Nanobody substitutions against a Bacteroidota cold-shock protein

Target, a cold-shock protein from Bacteroidota (possibly one domain of it): MSPENIPLGIPKLENLPVDPIRSGTVTFFNESKGYGFIRDAQTQESLFVHVNGIAEQIKEGNTVTFQVEKGAKGLNAVKVKRLAK

Starting nanobody, numbered sequentially along the chain: QVQLVESGGGLVQAGGTLKLSCAASGSLSDDNDMAWYRQAPGKQRELVASIYTSGGTEYADSVKGRFTISKDNAENTLYLRMNSLKPEDTAVYYCKAEEYEEYSPEEYWGQGTQVTVSS

The predicted pose of the binder on its target:
């Protein structure tokens, strides 16, 4: 990661309470690759989501709810549910 | 690796127009998005507008209809045209690029460009 010039002032997901339902926007999704990313609405951090963590089809631009789970390679979004078509 | 350089900020009267540019000095992978964020003194940094990998766009409610994000893939440059500027738009504007890979995206930020809108 390159040096940062200015503090972001945004809390990190890893420092939030264990069980909040989060919301965010799907910024990338590729069904054939089996994964995507969700930008958390509060922290602006990108979270990895595997298709197994998604209850319904999503696409870029969808607003979703999700929970955060610690996976083998970091934090993942799970139980992803679309809020609007 | 990618470096992002913003330009086009400055002082402008309310109602005016500015066009911000963000030049990327390297090549982003095909699975990327680019965005503009802004941060006013004492406030959290907020998303202003983004372009997804697919080419679709997203805007904050506060700027819809006034700002237009666009990208010139041949010049590797992101733009933000800001019309009908308000004093509330005063902030440092940051360019962000994000490359998507399985598990961990690679993230790049510019240094920021100041936009000041006088009443």
């Amino acid at each position: 990661m390159s040096p940062e010039n200015i503090p972001l002032g945004i809390p990190k997901l890893e420092n939030l309470p264990v069980d909040p339902i989060r919301s965010g926007t799907v910024t990338f999704f590729n069904e054939s690759k089996g994964y995507g990313f969700i930008r958390d609405a509060q922290t602006q951090e990108s979270l990895f989501v595997h298709v197994n963590g998604i209850a319904e089809q999503i696409k870029e631009g969808n607003t979703v709810t999700f929970q955060v789970e610690k996976g083998a390679k970091g934090l993942n979004a799970v139980k992803v549910k679309r809020l609007a078509k | 690796q990618v470096q992002l350089v913003e330009s086009g900020g400055g002082l402008v009267q309310a109602g005016g127009t500015l066009k911000l540019s963000c030049a990327a000095s390297g090549s982003l992978s095909d699975d990327n998005d680019m965005a503009w964020y802004r941060q006013a003194p004492g406030k959290q940094r907020e998303l202003v507008a983004s372009i997804y990998t697919s080419g679709g766009t997203e805007y904050a409610d506060s700027v819809k209809g006034r700002f237009t994000i666009s990208k010139d893939n041949a010049e590797n440059t992101l733009y933000l045209r800001m019309n009908s500027l308000k004093p509330e738009d005063t902030a440092v504007y940051y360019c962000k690029a994000e490359e998507y890979e399985e598990y961990s995206p690679e993230e790049y930020w510019g240094q920021g460009t100041q936009v000041t809108v006088s009443s």

All structures and binding outcomes here are computer predictions, not measurements.

Round 1. Q: Does Thr53Gly, in the binder's CDR2, confer improved recognition of the target? A: No, predicted recognition worsens, so the starting design remains the parent sequence. Glycine removes the side chain and loosens the backbone, but neither version settles into a reliable pose, so contacts cannot explain the difference.

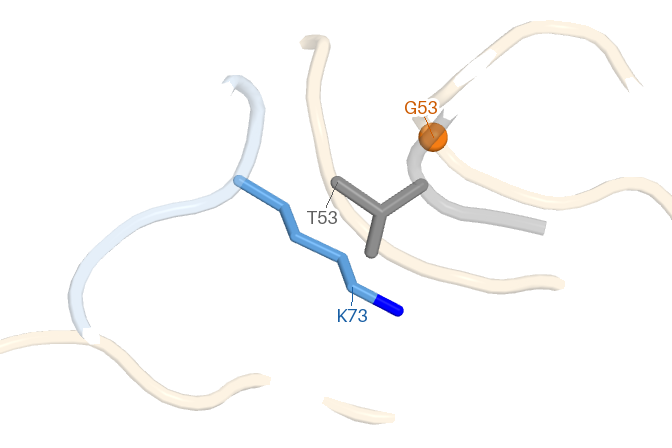
Thr53Gly near target Lys73, with the old binder laid onto the new pose; in close-ups the old side chain is gray, the new one orange and target residues blue. In every panel, a dashed line is a polar contact in that particular model; the text goes by what most predictions agree on, which may be fewer bonds.

Round 2. Q: Would Asp33Ser, in CDR1, leave the nanobody binding any differently from the parent sequence? A: Yes, it is predicted to bind more strongly, and the substitution is kept. The earlier design has no dependable pose, and Ser33 makes no lasting contact with the target. Removing a negative charge may help indirectly, though the contacts do not show how.

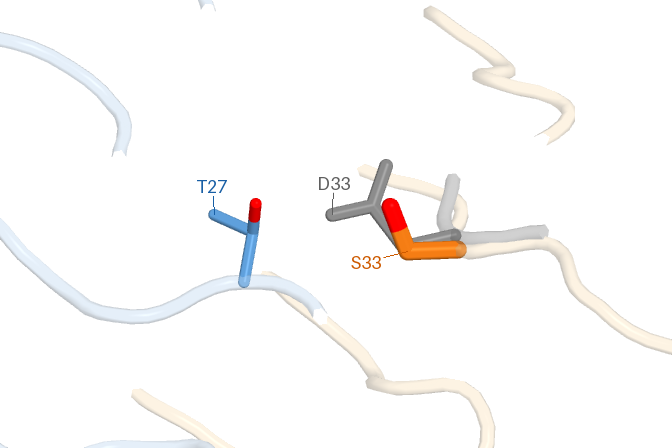
Asp33Ser, shown with target Thr27.

Round 3. Q: Could you check whether Tyr52Phe with Thr53Ser, both in CDR2, gives the target a stronger partner? A: Yes, a stronger one in the model, and both substitutions carry forward. Phe52 rests against target Thr27, Glu60 and Gly61 just as tyrosine does, so that packing needs no hydroxyl. Position 53 trades threonine's contact with target Phe28 for serine's backbone and side-chain hydrogen bonds to target Glu60, a loop residue. This round alone cannot divide the credit.

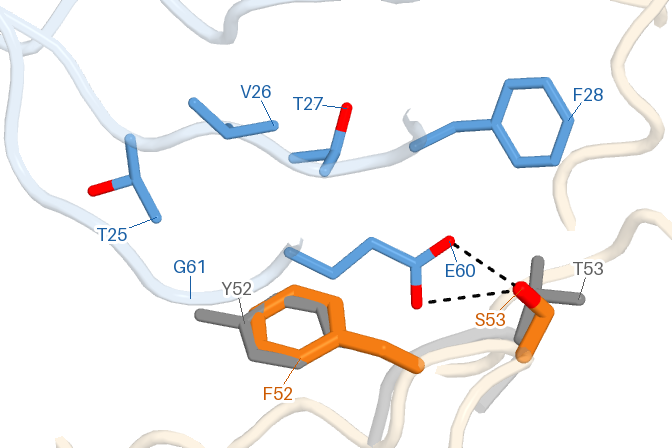
Tyr52Phe and Thr53Ser, with target Thr27, Phe28, Glu60 and Gly61.

Round 4. Q: Does Ser53Thr, which restores the original residue, improve recognition? A: No, computed recognition is about the same, and Ser53 stays. Threonine keeps the backbone hydrogen bond to target Glu60 but loses the side-chain one, which therefore seems dispensable. Since either residue serves here, Phe52 is the likelier source of the previous gain.

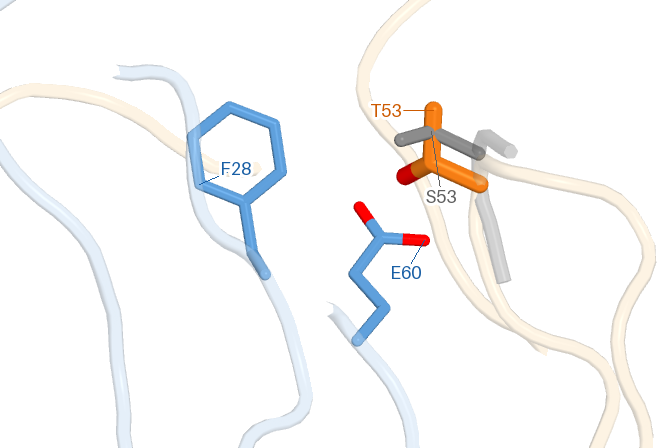
Ser53Thr beside target Phe28 and Glu60.

Round 5. Q: Would Glu106Thr with Glu107Gln, in CDR3, change how the nanobody binds? A: Yes, it is expected to bind more strongly, and the pair joins the parent sequence. Neither glutamate has a stable target contact, nor does Thr106, and Gln107 only grazes target Ser46. Making this very acidic loop less negative may help, but the contacts offer little explanation, and neither substitution is tested alone.

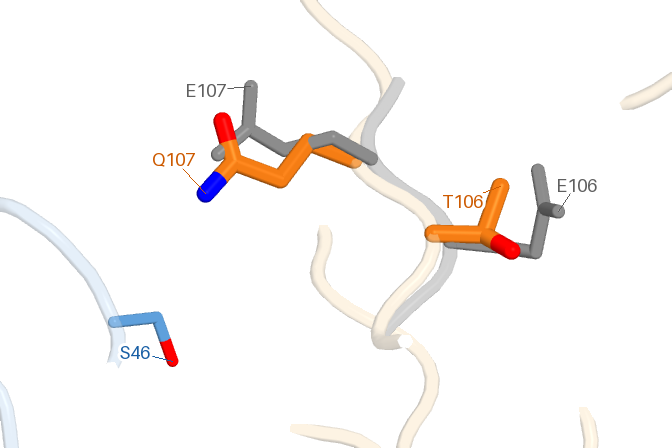
Glu106Thr and Glu107Gln, with target Ser46.

Round 6. Q: Does Phe52Tyr in CDR2, together with Tyr100Trp in CDR3, give the target a stronger partner? A: No, a weaker one by prediction, and both are dropped. Position 52 keeps the same neighbors. Trp100 still lies against target Thr27, Phe28 and Phe37, but loses tyrosine's hydrogen bond to Thr27 and gains a backbone bond to target Tyr35. Elsewhere, binder Ser53 gives up its side-chain bond to target Glu60 and leans on Phe28, while binder Glu98 loses its bond to target Ser46. The bulkier ring may shift the fit, although the restored hydroxyl at 52 could also be responsible.

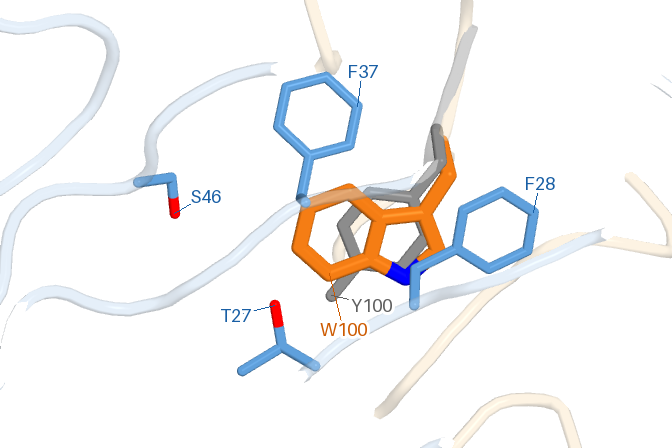
Tyr100Trp with target Thr27, Phe28, Phe37 and Ser46, the old binder laid onto the new pose.

Round 7. Q: Does Asp31Tyr, in CDR1, confer better recognition? A: No, modelled recognition worsens, so Asp31 stays. Both residues touch target Phe28, but only aspartate forms a salt bridge with Lys33, in a target helix. The binder also loses the hydrogen bonds from its Ser53 side chain to Glu60 and from its Glu102 backbone to Tyr35. A new contact and hydrogen bond between binder Tyr37 and target Gln44 apparently cannot compensate.

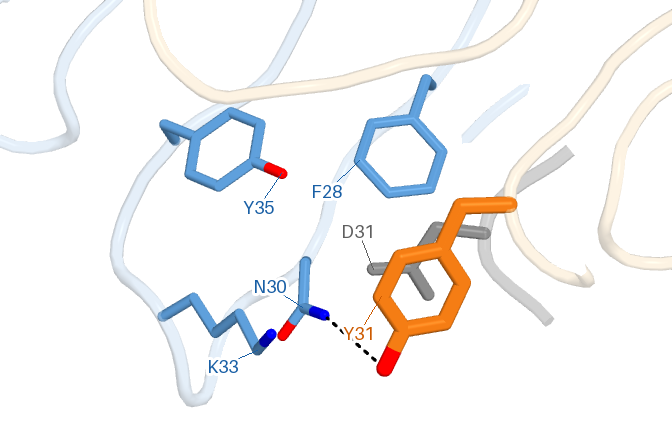
Asp31Tyr among target Phe28, Asn30, Lys33 and Tyr35.

Round 8. Q: Would Asp31Thr leave the nanobody binding any differently? A: Yes, far more weakly in the prediction, and the parent sequence stands. Threonine is close to aspartate in size and keeps the contact with target Phe28, yet the salt bridge to target Lys33 is gone. With both neutral replacements faring worse, the negative charge is probably what matters. The contacts do not explain why threonine costs more than tyrosine.

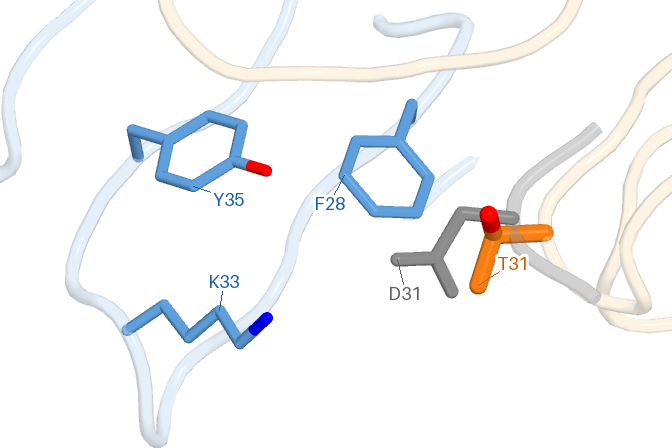
Asp31Thr with target Phe28, Lys33 and Tyr35.

Round 9. Q: Could you check whether Tyr103Lys, in CDR3, makes a stronger partner? A: It makes a weaker one in the model, and Tyr103 is retained. The tyrosine lies against target Phe48 and Lys73, whereas lysine only brushes target Phe37 and Phe48. A flexible, charged chain probably covers this aromatic surface poorly, and Lys73 may repel it. Binder Gln44 picks up a contact with target Ile10 without rescuing the design.

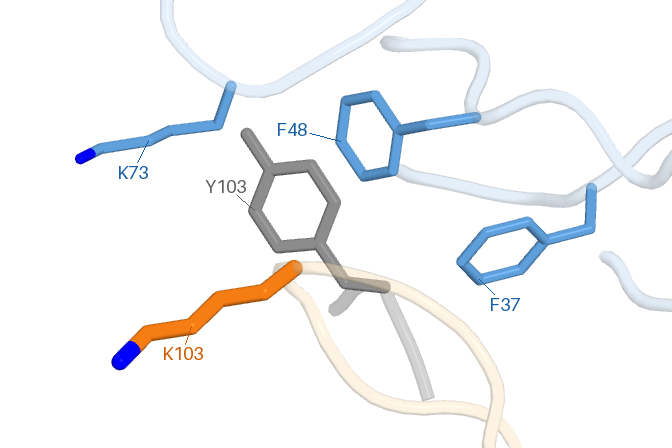
Tyr103Lys with target Phe37, Phe48 and Lys73.

Round 10. Q: Does Tyr100Met with Ser104Thr, both in CDR3, improve recognition? A: No, recognition is predicted to worsen, and neither is kept. Methionine still meets target Phe28 and Phe37 but neither packs against Thr27 nor hydrogen-bonds to it. Binder Ser53 again swaps its side-chain bond to Glu60 for contact with Phe28. Position 104 skims Phe37 as either residue, so the contacts point toward position 100, though the pairing leaves that unproven.

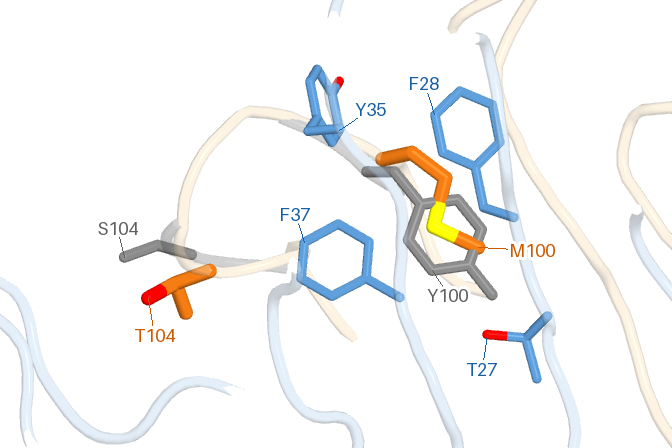
Tyr100Met and Ser104Thr with target Thr27, Phe28, Tyr35 and Phe37, the old binder laid onto the new pose.

Round 11. Q: Would Tyr100Leu alter binding relative to the parent sequence? A: Yes, computed binding is far weaker, so Tyr100 remains. Leucine keeps target Phe28 and Phe37 and adds a backbone bond to Tyr35, but loses Thr27 altogether. Binder Ser53 now rests on Phe28 and no longer hydrogen-bonds to Glu60 at all. Hydrophobicity alone seems insufficient: tyrosine's flat ring and reach may also help hold CDR2 in register on the target.

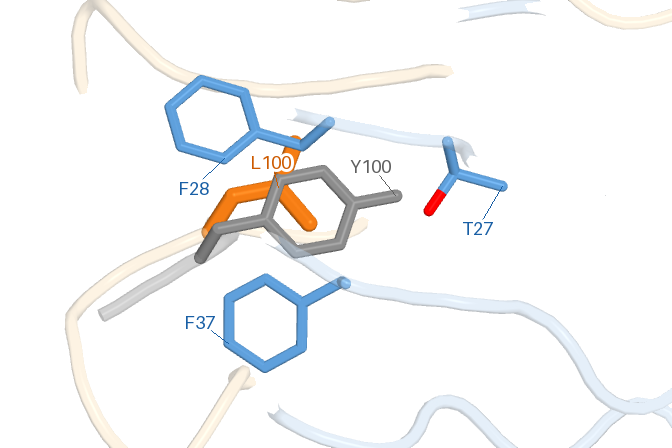
Tyr100Leu with target Thr27, Phe28 and Phe37, the old binder laid onto the new pose.

Round 12. Q: Does Ser104Pro, in CDR3, give the target a stronger partner? A: No, a roughly equivalent one by prediction, and Ser104 stays. Serine's faint contact with target Phe37 disappears, and the loop's other contacts rearrange. Binder Tyr103 gains target Phe37 and Gly74, and the backbone bond to target Tyr35 passes from binder Glu102 to Tyr100. The Glu98 bond to target Ser46 and the Tyr100 bond to target Thr27 are lost. Gains and losses appear to balance, suggesting that the Thr27 bond is not the whole of Tyr100's value.

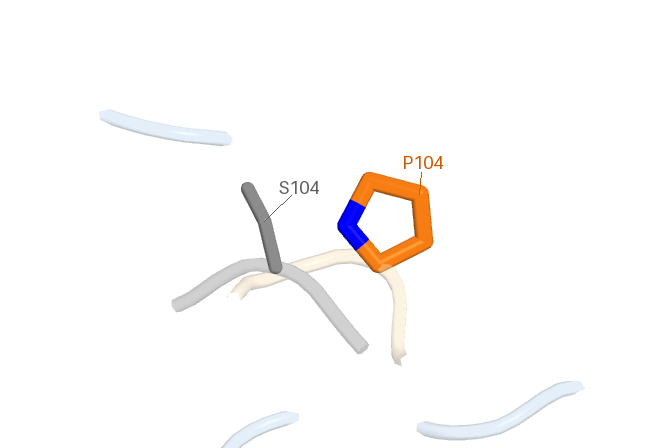
Ser104Pro, with no target residue close enough to be drawn.

Round 13. Q: Does Glu102Arg, in CDR3, confer improved recognition? A: No, modelled recognition is essentially unaffected, and the parent sequence keeps Glu102. Arginine preserves the backbone bond to target Tyr35 and the packing against Tyr35 and Phe48, adding a hydrogen bond to the backbone of target Lys33. Reversing the charge makes so little difference that the long stem these side chains share probably matters more than the tip.

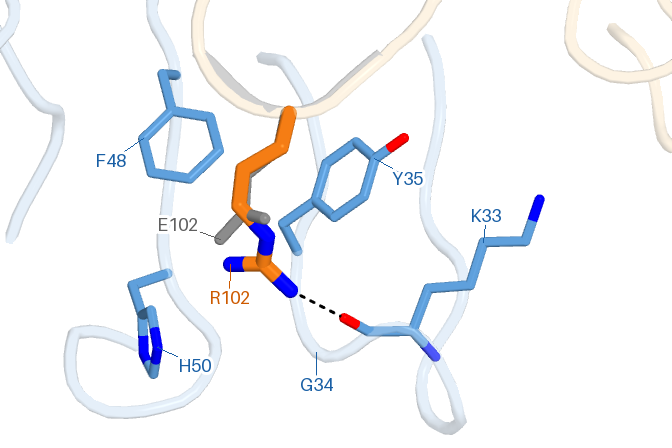
Glu102Arg with target Lys33, Gly34, Tyr35, Phe48 and His50.

Round 14. Q: Would Tyr100Ser leave the nanobody binding any differently? A: Yes, it is expected to bind far more weakly, and the substitution is discarded. Serine still touches target Phe28 and Phe37, but its hydroxyl sits close to the backbone and all contact with Thr27 is lost. The backbone bonds from binder Ser53 to Glu60 and from binder Glu102 to Tyr35 also go, while binder Tyr37 gains a bond to target Gln44. Like hydrophobicity, a hydroxyl alone seems no replacement for the whole tyrosine.

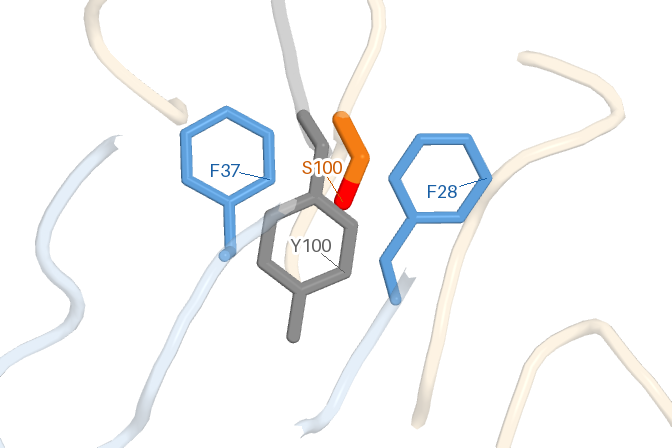
Tyr100Ser with target Phe28 and Phe37, the old binder laid onto the new pose.

Round 15. Q: Could you check whether Glu102Asp offers the target a stronger partner? A: It offers a weaker one in the model, so Glu102 stays. Aspartate has the same charge but is one carbon shorter. It makes only glancing contact with target Tyr35, Phe37 and Phe48 and loses the backbone bond to Tyr35, while binder Pro105 gains a contact with target Ser46. This supports the idea that position 102 needs length.

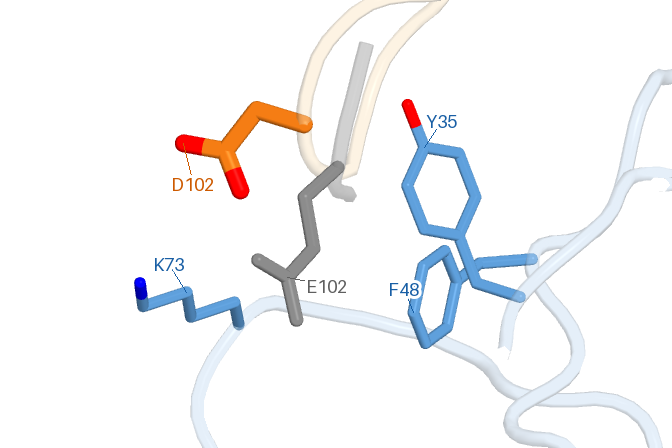
Glu102Asp with target Tyr35, Phe48 and Lys73.

Round 16. Q: Does Pro105Ser, in CDR3, improve recognition? A: Yes, predicted recognition improves, and Ser105 enters the parent sequence. Proline and serine both sit against target Phe37, so the contacts do not account for the gain. Removing proline's ring may let the loop adopt a more comfortable shape.

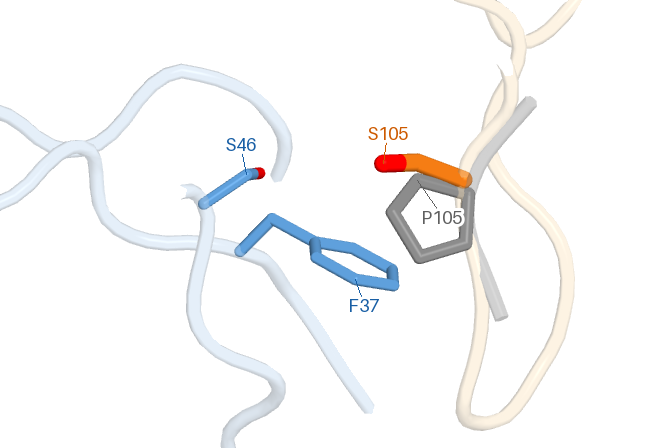
Pro105Ser with target Phe37 and Ser46.

Round 17. Q: Would Glu102Val with Ser104Gly change binding? A: Yes, computed binding is weaker, and both are dropped. Short, branched valine still touches target Tyr35 but loses the backbone bond to it and the contact with target Phe48. Glycine, like serine, only grazes target Phe37. The result fits a need for reach at 102, though extra flexibility at 104 may contribute.

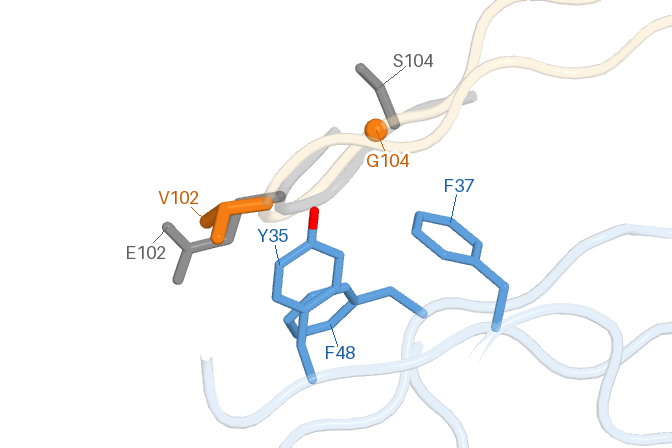
Glu102Val and Ser104Gly with target Tyr35, Phe37 and Phe48.

Round 18. Q: Does Glu102Gln give the target a stronger partner? A: No, an equivalent one by prediction, and the parent sequence is unchanged. Glutamine matches glutamate's length without its charge, and reproduces both the backbone bond to target Tyr35 and the packing against Tyr35 and Phe48. Negative, neutral and positive side chains thus all appear acceptable here when long enough.

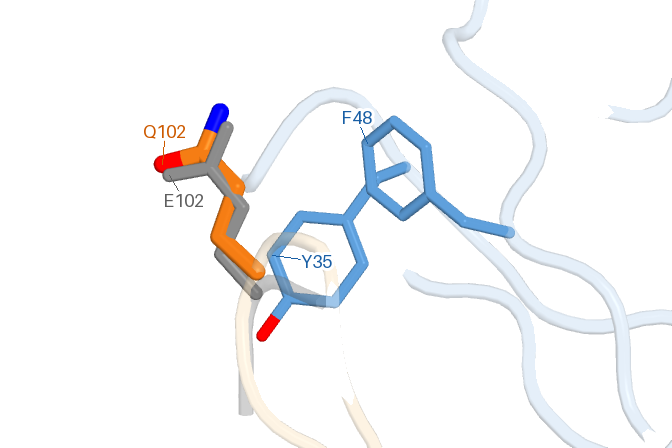
Glu102Gln with target Tyr35 and Phe48.

The best design overall carries Asp33Ser, Tyr52Phe, Thr53Ser, Pro105Ser, Glu106Thr and Glu107Gln. It is predicted to bind far better than the starting nanobody, with a confidently modelled interface.

Final sequence: QVQLVESGGGLVQAGGTLKLSCAASGSLSDDNSMAWYRQAPGKQRELVASIFSSGGTEYADSVKGRFTISKDNAENTLYLRMNSLKPEDTAVYYCKAEEYEEYSSTQYWGQGTQVTVSS

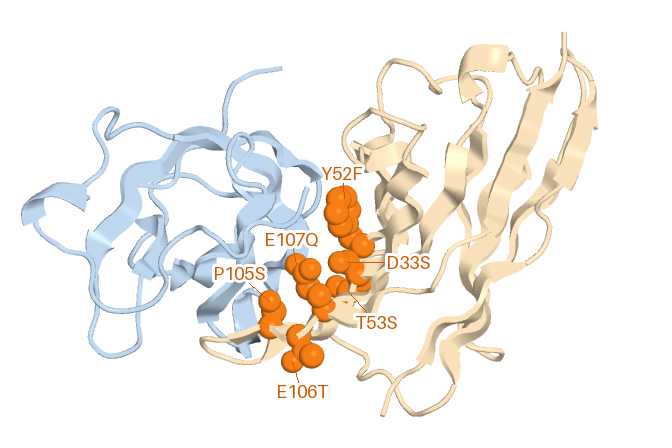
The whole final complex, with the target pale blue, the binder pale orange and side chains that differ from the start as orange spheres.

The predictions favor a binder that covers the aromatic residues on the target's strands, Phe28, Tyr35, Phe37 and Phe48, with polar contacts around them. In CDR3 they favor tyrosine at 100, spanning target Thr27, Phe28 and Phe37; a long side chain at 102, such as glutamate, glutamine or arginine, against Tyr35 and Phe48; and tyrosine over lysine at 103, against Phe48 and Lys73. In CDR1 they favor aspartate at 31, paired with target Lys33. In CDR2 they favor phenylalanine at 52, with serine or threonine at 53 bonding through its backbone to target Glu60. The final model also links binder Ser54 to Glu60, Glu58 to Arg39 and Glu98 to Ser46, though none of those binder positions is varied.

For reasons the contacts leave unclear, the predictions also prefer serine at binder positions 33 and 105 and the neutral pair at 106 and 107. They disfavor removing the charge at 31, replacing Tyr100 with a smaller or non-aromatic residue, shortening the side chain at 102 and putting lysine at 103.